# A nanobody against HisH, substitution by substitution

The starting design is a nanobody (VHH) that sits across a helix and a neighbouring strand-loop-strand segment of its target, the imidazole glycerol phosphate synthase subunit HisH from Rothia.

Target sequence: MPVPAEPTPAATTPVETESVQNAQTARPVVAVLGEPGTRGALVKLLQDAGADVIVTAVPDQLREADGMVVAGGASSLEAYEDLKAKDAERVIGRRVAGGRPVLAAGAALSCLFDSVTVEHPQMGQVQVQCMGEWPGESVELSARDLAPGASALRSSSDSTLLKDLEGEAHFKSEHGVFEWAFDQSIEYIAPPAVTWTVTEPAYIAAVENGPLTAVQFCPVGSGELGAEFMRRWVESLAVTGRLSSESLSSGDSATAAGGN

Starting nanobody: QLQLQESGPGLVKPSETLSLTCTVSGGPILRVIYVLSWIRQPPGKGLEWIGHINHGGSTKYNPSLKNRVTISVDTSKNQFSLKLSSVTAADTAVYYCARLDLVTGEEDSRGQGTLVTVSS

Computed backbone of the complex, before any changes:
């Protein structure tokens, strides 16, 4: 009867204060990549989901937060340009390598694949290299006779964040990934849970891969489905205490979330 | 603002290699949303795209010129270059470097152009 190892170490008597905070009252701190005072609707969604939120481009705050969020709008290229301008690729890579949660939403999902392909009037197809966290290519929805809009989701039974959610998600991104190119035959760990749209052809609506979660839809614009997704993601975060809500409010040189 | 300026020899002999450099000032040479491009206009004809290079170093070339074109970037000098091998009189043109916006699909900036004549 070998119970699979929980990663929990052998219990010493924990410090009572930390145990009580973790069990009952502590809120995870989520850092949203952006300029302070922006992202108000996303900040509110995360706060309603149970997080304390900071909007920041400061690498140490992004690194120390219990969760990190990167959100894009319509253009995958603009999302990736913003990521590079804020030097956030390195932080994402380090968080993922260390098992620390990252959520990419909207057009930011495409940044995690090998490339984005756009159609240019004079040059034809132009392929732009991205982060390559997952194998594959993001292409324009219009190249598949699709447009941004609403779709129901077809989630994997292995999904923890999207399983059994009803309704439609709202997609603002102009790009999508139409093939999941991950070679599962050589994977030694649990495969990623992939959720698809119900469009024809279908494209990836979400990937849940350990600490790295990506959704192509806009949680803010997706009603109760988006709210419940975000609640589940925030609930999945461990409260580490590396970045406290109290230090955020002290604010001398740091920018605090909470501006509208 | 960003400025582009072509430089290189104005006269090239047939069968030799045409070599041009574009110097970029007023901003960094590589950005995700842009590509760096070479364009030419032969006498009495329209503009012809030669090729481009993106922020990751990936290139694409006009199929009609394919094995004769090399585009490269030197970020330390904020420059990118064109080499066109085995030239003939048909390669006589005004050559321009340009920066193209991948999000809007429009040209962001273009150099003044430099005439290259292929003649013995």
């Amino acid at each position: 009867m070998p119970v699979p190892a929980e990663p929990t170490p052998a219990a010493t008597t924990p410090v009572e204060t930390e145990s009580v905070q973790n069990a009952q009252t502590a809120r995870p701190v989520v850092a949203v990549l952006g300029e302070p005072g922006t992202r108000g609707a996303l900040v509110k969604l995360l706060q309603d989901a149970g997080a304390d939120v900071i909007v920041t481009a400061v690498p140490d705050q992004l690194r120390e937060a219990d969760g990190m969020v990167v959100a894009g709008g319509a253009s995958s290229l603009e999302a990736y340009e913003d990521l590079k301008a804020k030097d956030a690729e390195r932080v994402i890579g380090r968080r993922v390598a260390g098992g620390r949660p990252v959520l990419a939403a909207g057009a930011a999902l495409s940044c995690l694949f090998d490339s984005v392909t756009v159609e240019h009037p004079q040059m034809g197809q132009v392929q732009v290299q991205c982060m390559g966290e997952w194998p594959g290519e993001s292409v324009e929805l219009s190249a598949r006779d699709l447009a941004p809009g609403a779709s129901a989701l077809r989630s994997s039974s292995d999904s923890t964040l999207l399983k059994d959610l009803e309704g439609e998600a709202h997609f603002k991104s102009e790009h999508g990934v139409f093939e999941w190119a991950f070679d599962q035959s050589i994977e030694y760990i649990a495969p990623p849970a992939v959720t698809w749209t119900v469009t024809e052809p279908a494209y990836i609506a979400a990937v849940e891969n350990g600490p790295l979660t990506a959704v192509q839809f806009c949680p803010v614009g997706s009603g109760e489905l988006g709210a419940e997704f975000m609640r589940r993601w925030v609930e999945s975060l461990a409260v580490t205490g590396r970045l406290s809500s109290e230090s955020l409010s002290s604010g001398d040189s740091a920018t605090a979330a909470g501006g509208n | 603002q960003l400025q582009l300026q072509e430089s290189g020899p104005g006269l090239v002999k047939p069968s030799e290699t045409l070599s041009l450099t574009c110097t970029v000032s007023g901003g960094p040479i590589l950005r995700v949303i842009y590509v760096l491009s070479w364009i030419r206009q032969p006498p009495g004809k329209g503009l012809e795209w030669i090729g481009h290079i993106n922020h990751g170093g990936s290139t694409k070339y006009n199929p009609s010129l394919k094995n004769r074109v090399t585009i490269s970037v030197d970020t330390s000098k904020n420059q990118f270059s064109l080499k066109l091998s085995s030239v003939t009189a048909a390669d006589t043109a005004v050559y321009y470097c340009a920066r193209l916006d991948l999000v809007t699909g429009e040209e962001d900036s273009r150099g003044q152009g430099t005439l290259v004549t292929v003649s013995s």

All structures and effects described here are model predictions, untested by experiment. Numbering is sequential along each chain and follows no antibody scheme.

Of the nanobody's three binding loops, CDR1 faces the target helix, where its Arg31 forms a salt bridge with target Glu81. CDR2 hydrogen-bonds to the target backbone between Met123 and Gln129. CDR3 rests Leu102 against target Leu77, Val118 and Val126. Binder Val35, His52, Leu100 and the framework residue Trp49 gather around target Met123.

## The strand edge and the methionine loop

Q: What happens on changing histidine 55 to tyrosine in CDR2?

A: Predicted affinity decreases sharply. His55 lies against target Lys84 and hydrogen-bonds to the backbone of Gln129, whereas the variant cannot be placed reliably. Tyrosine is longer and lacks ring nitrogens, so it may be unable to reproduce that fit.

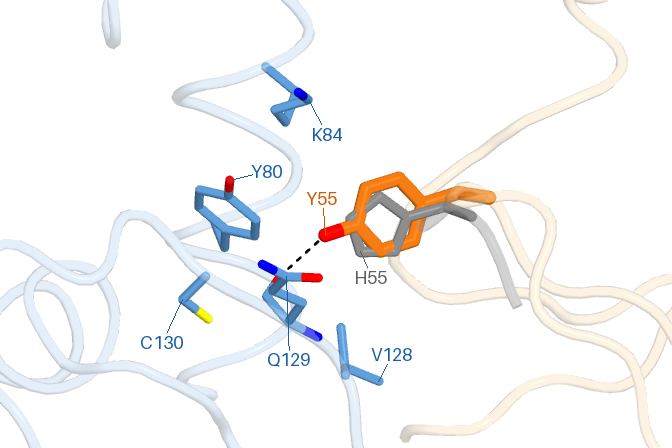
Histidine 55 to tyrosine near target Tyr80, Lys84 and Gln129, with the old side chain gray, the new one orange and target residues blue. Each close-up shows one of several predicted models, with close polar atoms joined by dashes; some don't hold up in repeat predictions, and the text doesn't count them.

Q: What about serine 58 to threonine in CDR2, together with leucine 100 to aspartate in CDR3?

A: Predicted affinity increases, and both substitutions are carried forward. Ser58 has no lasting contact, while Thr58 just grazes target Gln129. Asp100 lies against target Met123, as leucine did. A carboxylate may suit the nearby target His120, but these contacts do not explain the gain or show which substitution supplies it.

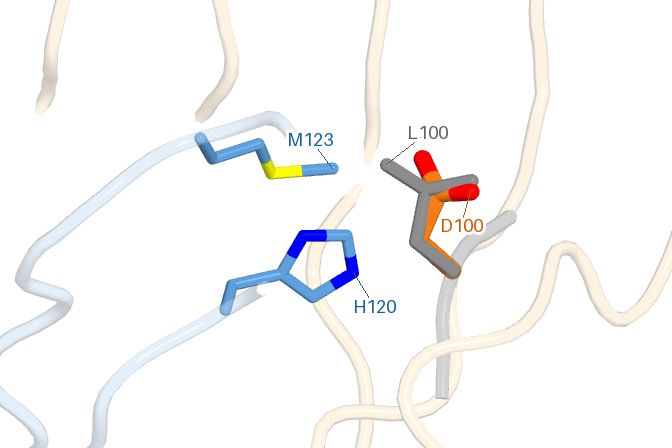
Leucine 100 to aspartate, with target His120 and Met123.

Q: How does the design respond to changing asparagine 54 to threonine in CDR2?

A: Its predicted affinity increases, making this the best design so far. Asn54 hydrogen-bonds to the backbone of target Gln127, while Thr54 only brushes Val126 and Gln127. Elsewhere, however, binder His55 gains contact with target Tyr80, and binder Asp100 gains a hydrogen bond to target His120. The compact threonine may let its neighbours settle more favourably.

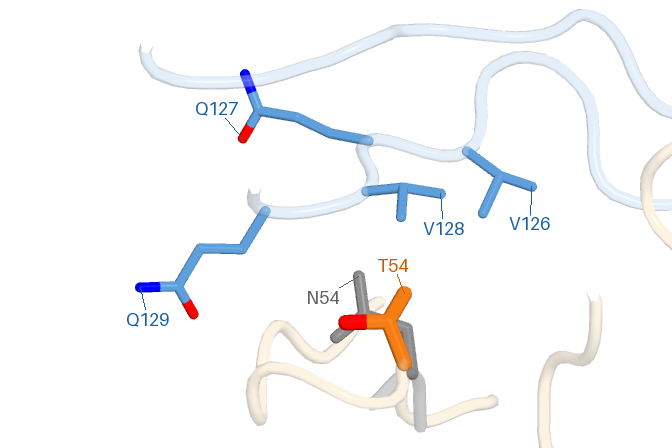
Asparagine 54 to threonine, beside target Val126 through Gln129.

## Where CDR3 and CDR1 meet the target

Q: What follows from changing glycine 105 to alanine in CDR3?

A: There is a large decrease in predicted affinity. The backbone of Gly105 hydrogen-bonds to target His120, and with alanine no dependable binding arrangement emerges. Glycine allows backbone shapes that are costly for other residues, and the loop may rely on one.

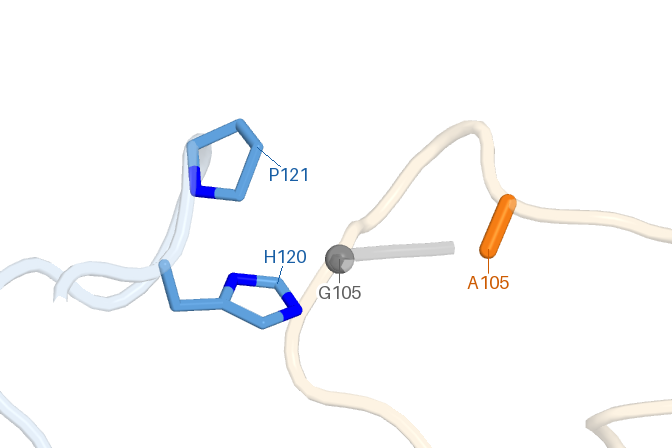
Glycine 105 to alanine, laid onto the earlier design's pose near target His120 and Pro121.

Q: And leucine 102 to isoleucine with glycine 105 to arginine, both in CDR3?

A: Predicted affinity decreases. Ile102 keeps contact with target Leu77 and Val126 but loses Val118. In place of glycine's bond to target His120, Arg105 leans on His120 and Pro121, hydrogen-bonds to the Glu119 backbone and forms a salt bridge with Glu140. Binder His55 also loses a hydrogen bond to the backbone of target Gln129. A large side chain can evidently fit at position 105, and its new contacts may partly offset the loss of glycine, but the pair is not kept.

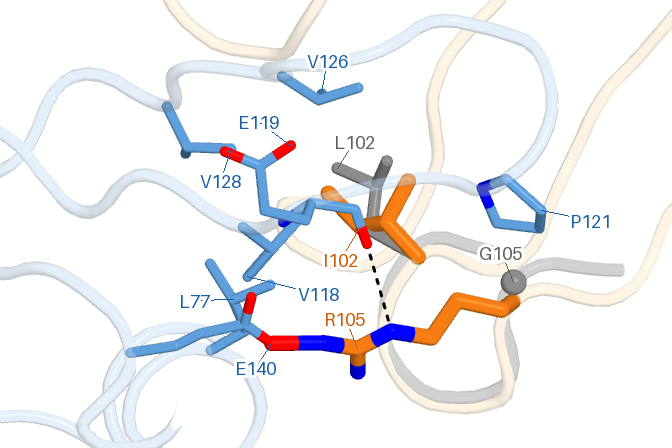
Leucine 102 to isoleucine and glycine 105 to arginine, with target Leu77, Val118, Glu119, Pro121, Val126 and Glu140.

Q: What is the effect of changing valine 32 to glutamate in CDR1?

A: Predicted affinity decreases steeply. Val32 nestles among target Leu77, Tyr80, Glu81 and Lys84, and its backbone hydrogen-bonds to Glu81. The variant has no trustworthy placement. Glutamate probably brings charge into a snug site, close to a target residue that is also negative.

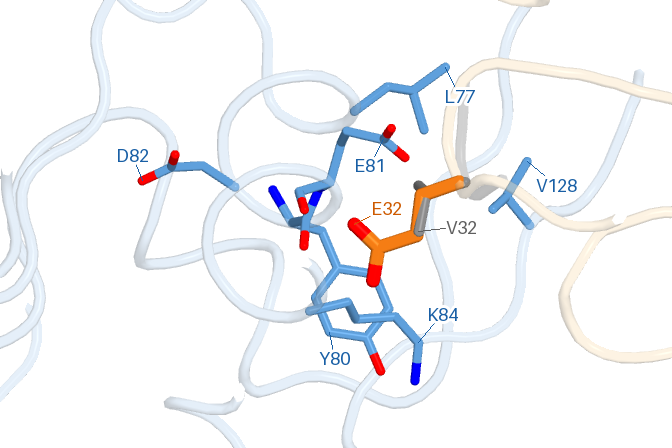
Valine 32 to glutamate, laid onto the earlier design's pose among target Leu77, Tyr80, Glu81 and Lys84.

Q: What comes of pairing serine 37 to glutamine in CDR1 with glycine 56 to phenylalanine in CDR2?

A: The pair greatly decreases predicted affinity. Ser37 only skims target Met123, as Gly56 does target Gln129, and both replacements make fuller contact with those partners. Meanwhile, binder His55 loses its contact with target Tyr80. The added bulk may disturb the surrounding fit, though neither substitution can be blamed individually.

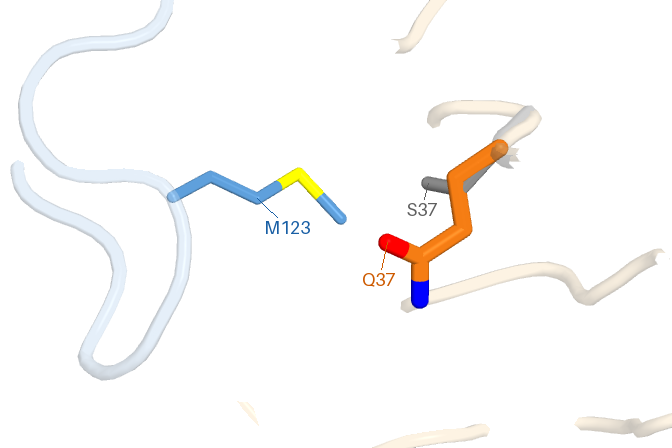
Serine 37 to glutamine, beside target Met123.

Q: How does leucine 102 to asparagine fare in CDR3?

A: Predicted affinity decreases markedly. Leu102 spans target Leu77, Val118 and Val126, while the variant's position is uncertain. The likely reason is that a polar amide gives up water here without finding hydrogen-bond partners among these hydrocarbon side chains.

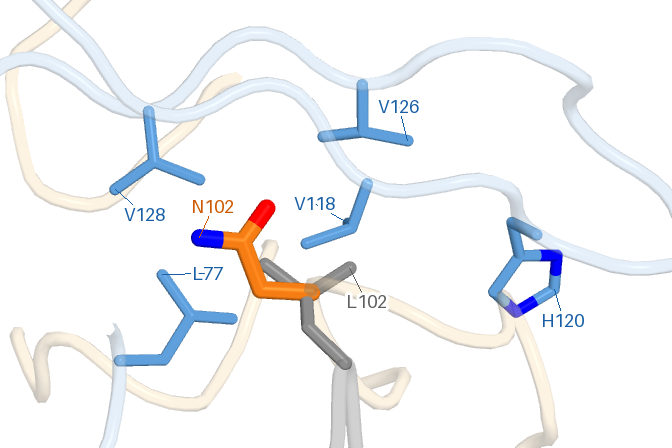
Leucine 102 to asparagine, laid onto the earlier design's pose near target Leu77, Val118 and Val126.

Q: What does changing valine 35 to tyrosine do in CDR1?

A: It brings a large decrease in predicted affinity. Val35 touches target Met123, and the variant yields no convincing complex. With several binder residues already around that methionine, there may be too little room for another ring.

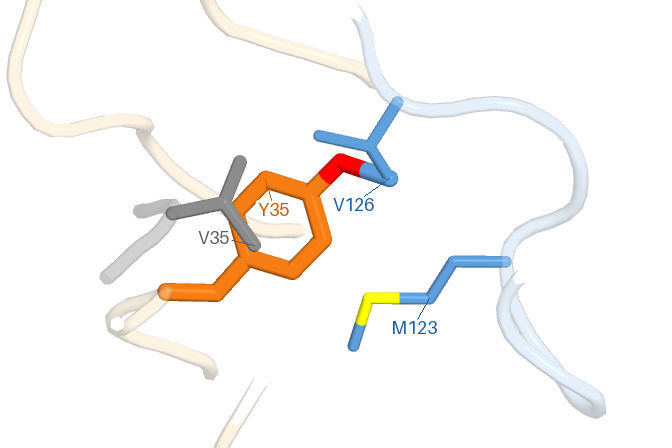
Valine 35 to tyrosine, with target Met123 and Val126.

Q: What happens with leucine 102 to isoleucine on its own?

A: Predicted affinity decreases. Ile102 reaches the same target residues as leucine, namely Leu77, Val118 and Val126. However, binder His55 loses contact with target Tyr80, and binder Asp100 loses its hydrogen bond to target His120. Isoleucine branches closer to the backbone, which may alter how the nanobody sits. This substitution could therefore account for some or all of the earlier loss alongside Arg105.

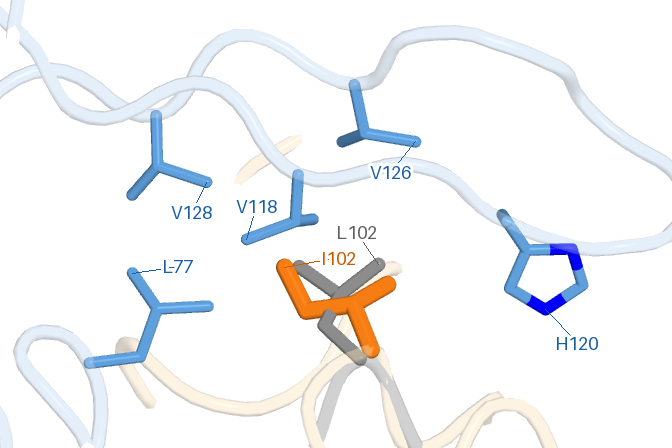
Leucine 102 to isoleucine, with target Leu77, Val118, His120 and Val126.

## CDR2 and CDR1 along the strand and helix

Q: What if the substitution is threonine 58 to serine, restoring the original CDR2 residue?

A: Predicted affinity is essentially unchanged, and Thr58 stays. Either residue makes only glancing contact with target Gln127. Threonine's extra methyl group seems to add little, which points to Asp100 as the likely source of the earlier paired gain.

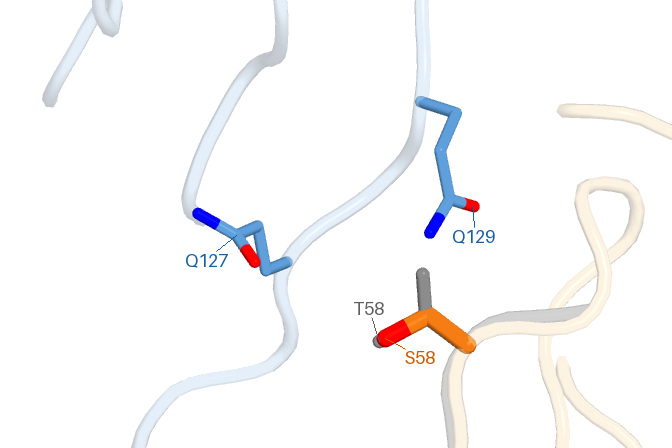
Threonine 58 to serine, near target Gln127 and Gln129.

Q: What results from changing valine 32 to arginine in CDR1?

A: Predicted affinity decreases greatly. Valine's close fit against the target helix gives way to a complex that cannot be modelled with confidence. Since both charges fare badly here, the site probably calls for a small, nonpolar side chain.

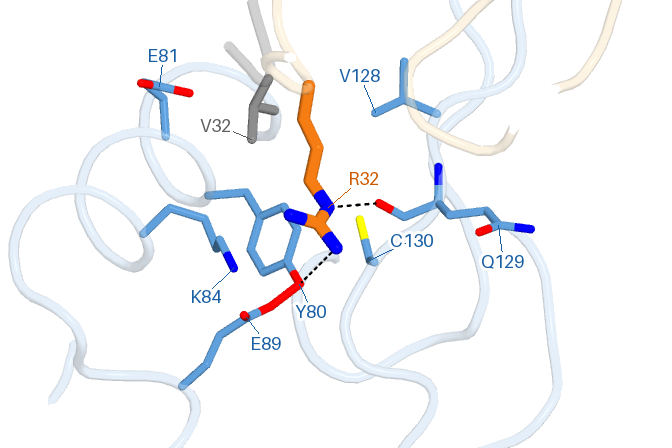
Valine 32 to arginine, with target Tyr80, Glu81, Lys84 and Glu89.

Q: How about threonine 58 to isoleucine in CDR2?

A: Predicted affinity increases, and this variant becomes the best design so far. Where threonine hardly reaches target Gln127, isoleucine lies along Gln127, Val128 and Gln129. Binder Thr54 gains a hydrogen bond to the target Gln127 backbone and contact with Val128, while binder Val35 reaches target Val126. Binder Ile33 and Val103 lose contact with target Glu78 and Leu77, respectively. The larger nonpolar side chain appears to seat CDR2 more closely on the strand, outweighing those losses.

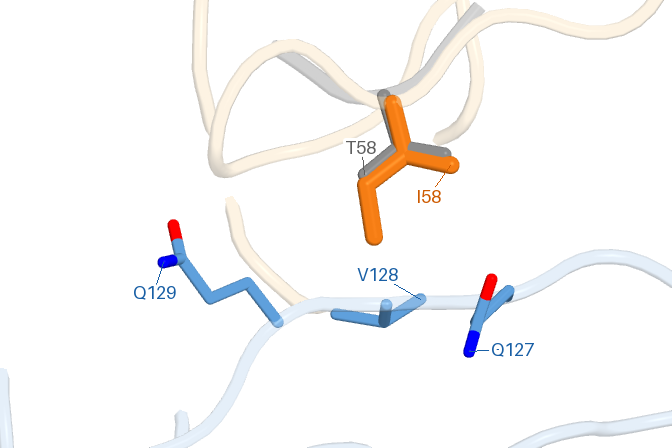
Threonine 58 to isoleucine, with target Gln127, Val128 and Gln129.

Q: What do histidine 52 to serine and glycine 56 to alanine do together in CDR2?

A: They sharply decrease predicted affinity. His52 touches target Met123 and Val126, but serine keeps only Met123, and Ala56 loses glycine's faint contact with target Gln129. The nanobody shifts: its Trp49 moves from target Met123 to Gln122, its Val35 leaves target Val126, and its Thr54 loses the bond to target Gln127. New contacts through binder Ile33 and Lys60 do not compensate. The cause could be the missing ring, the replaced glycine, or both.

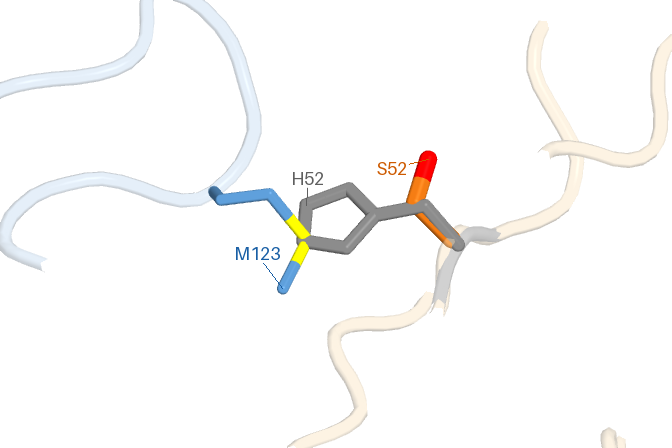
Histidine 52 to serine near target Met123, with the old binder laid onto the new pose.

Q: What is the outcome of arginine 31 to lysine plus valine 35 to leucine in CDR1?

A: A decrease in predicted affinity follows. Lys31 still touches target Glu81 but lacks arginine's salt bridge. Leu35 keeps target Met123 and Val126 and adds His120, while binder His52 loses those first two partners and binder Asp100 no longer rests against the third. Leucine may be displacing its neighbours, although that effect cannot be separated from the lost salt bridge.

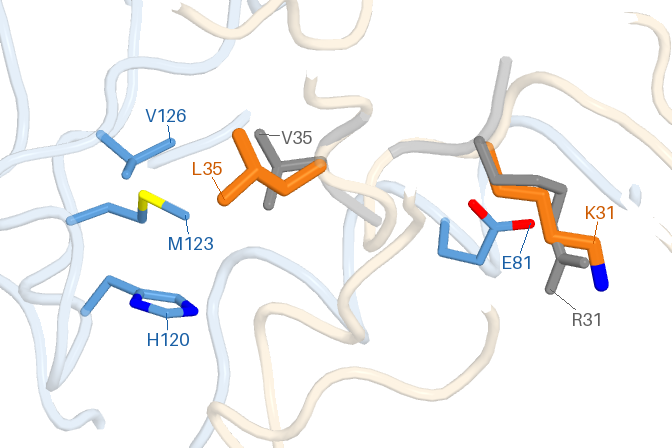
Arginine 31 to lysine and valine 35 to leucine, with target Glu81, His120, Met123 and Val126.

Q: What happens on changing lysine 60 to histidine in CDR2?

A: Predicted affinity decreases. Lys60 hydrogen-bonds to the backbone of target Met123 and Gln125, whereas His60 finds no stable partner. Binder Thr54 also loses its bond to target Gln127 and its contact with Val128, and binder Val35 loses target Val126. Histidine probably lacks the reach to replace lysine's flexible, amine-tipped chain.

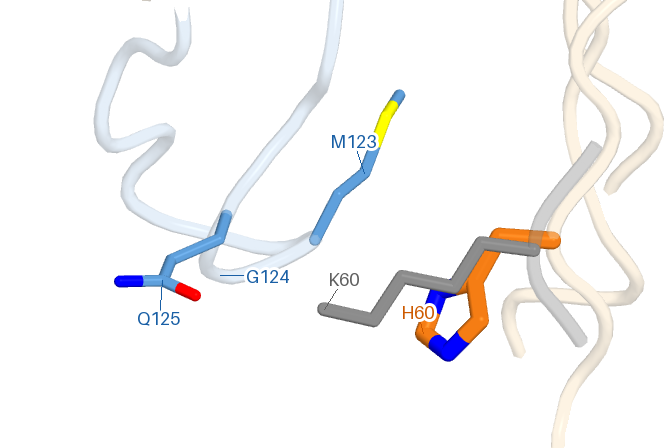
Lysine 60 to histidine, with target Met123, Gly124 and Gln125.

## The whole interface

The best design overall combines asparagine 54 to threonine, serine 58 to isoleucine and leucine 100 to aspartate. Its predicted affinity is far higher than that of the start, and its interface is modelled with confidence.

Final nanobody: QLQLQESGPGLVKPSETLSLTCTVSGGPILRVIYVLSWIRQPPGKGLEWIGHITHGGITKYNPSLKNRVTISVDTSKNQFSLKLSSVTAADTAVYYCARDDLVTGEEDSRGQGTLVTVSS

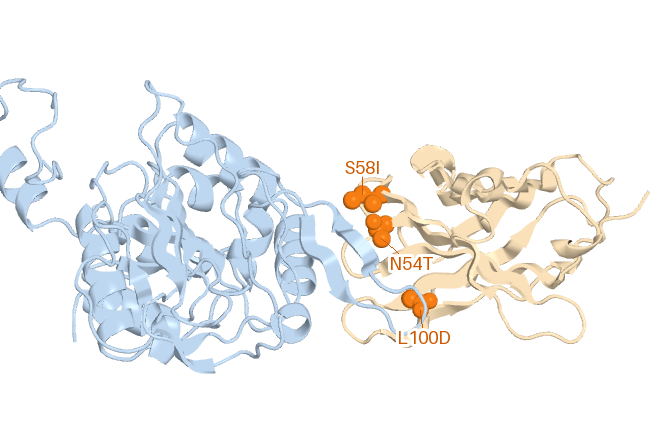
The final complex, with the target pale blue, the binder pale orange and side chains that differ from the start as orange spheres.

At the target helix, the predictions favor a small, nonpolar residue like binder Val32, with Arg31 paired to target Glu81 and His55 linking helix and strand. The hydrophobic patch of target Leu77, Val118 and Val126 prefers leucine at binder position 102, even over isoleucine.

Along the strand, they favor compact Thr54, hydrophobic Ile58 and a long hydrogen-bond donor, Lys60, on the binder. At the target loop, they favor binder Val35, Trp49 and His52 around target Met123, with binder Asp100 and Gly105 beside target His120.

The predictions argue against charge at binder position 32, a polar residue at 102, and tyrosine at 35 or 55. Every variant replacing Gly56 or Gly105 also loses predicted affinity, although Gly56 is never changed alone. Extra contact appears to help only when the neighbouring residues keep their fit.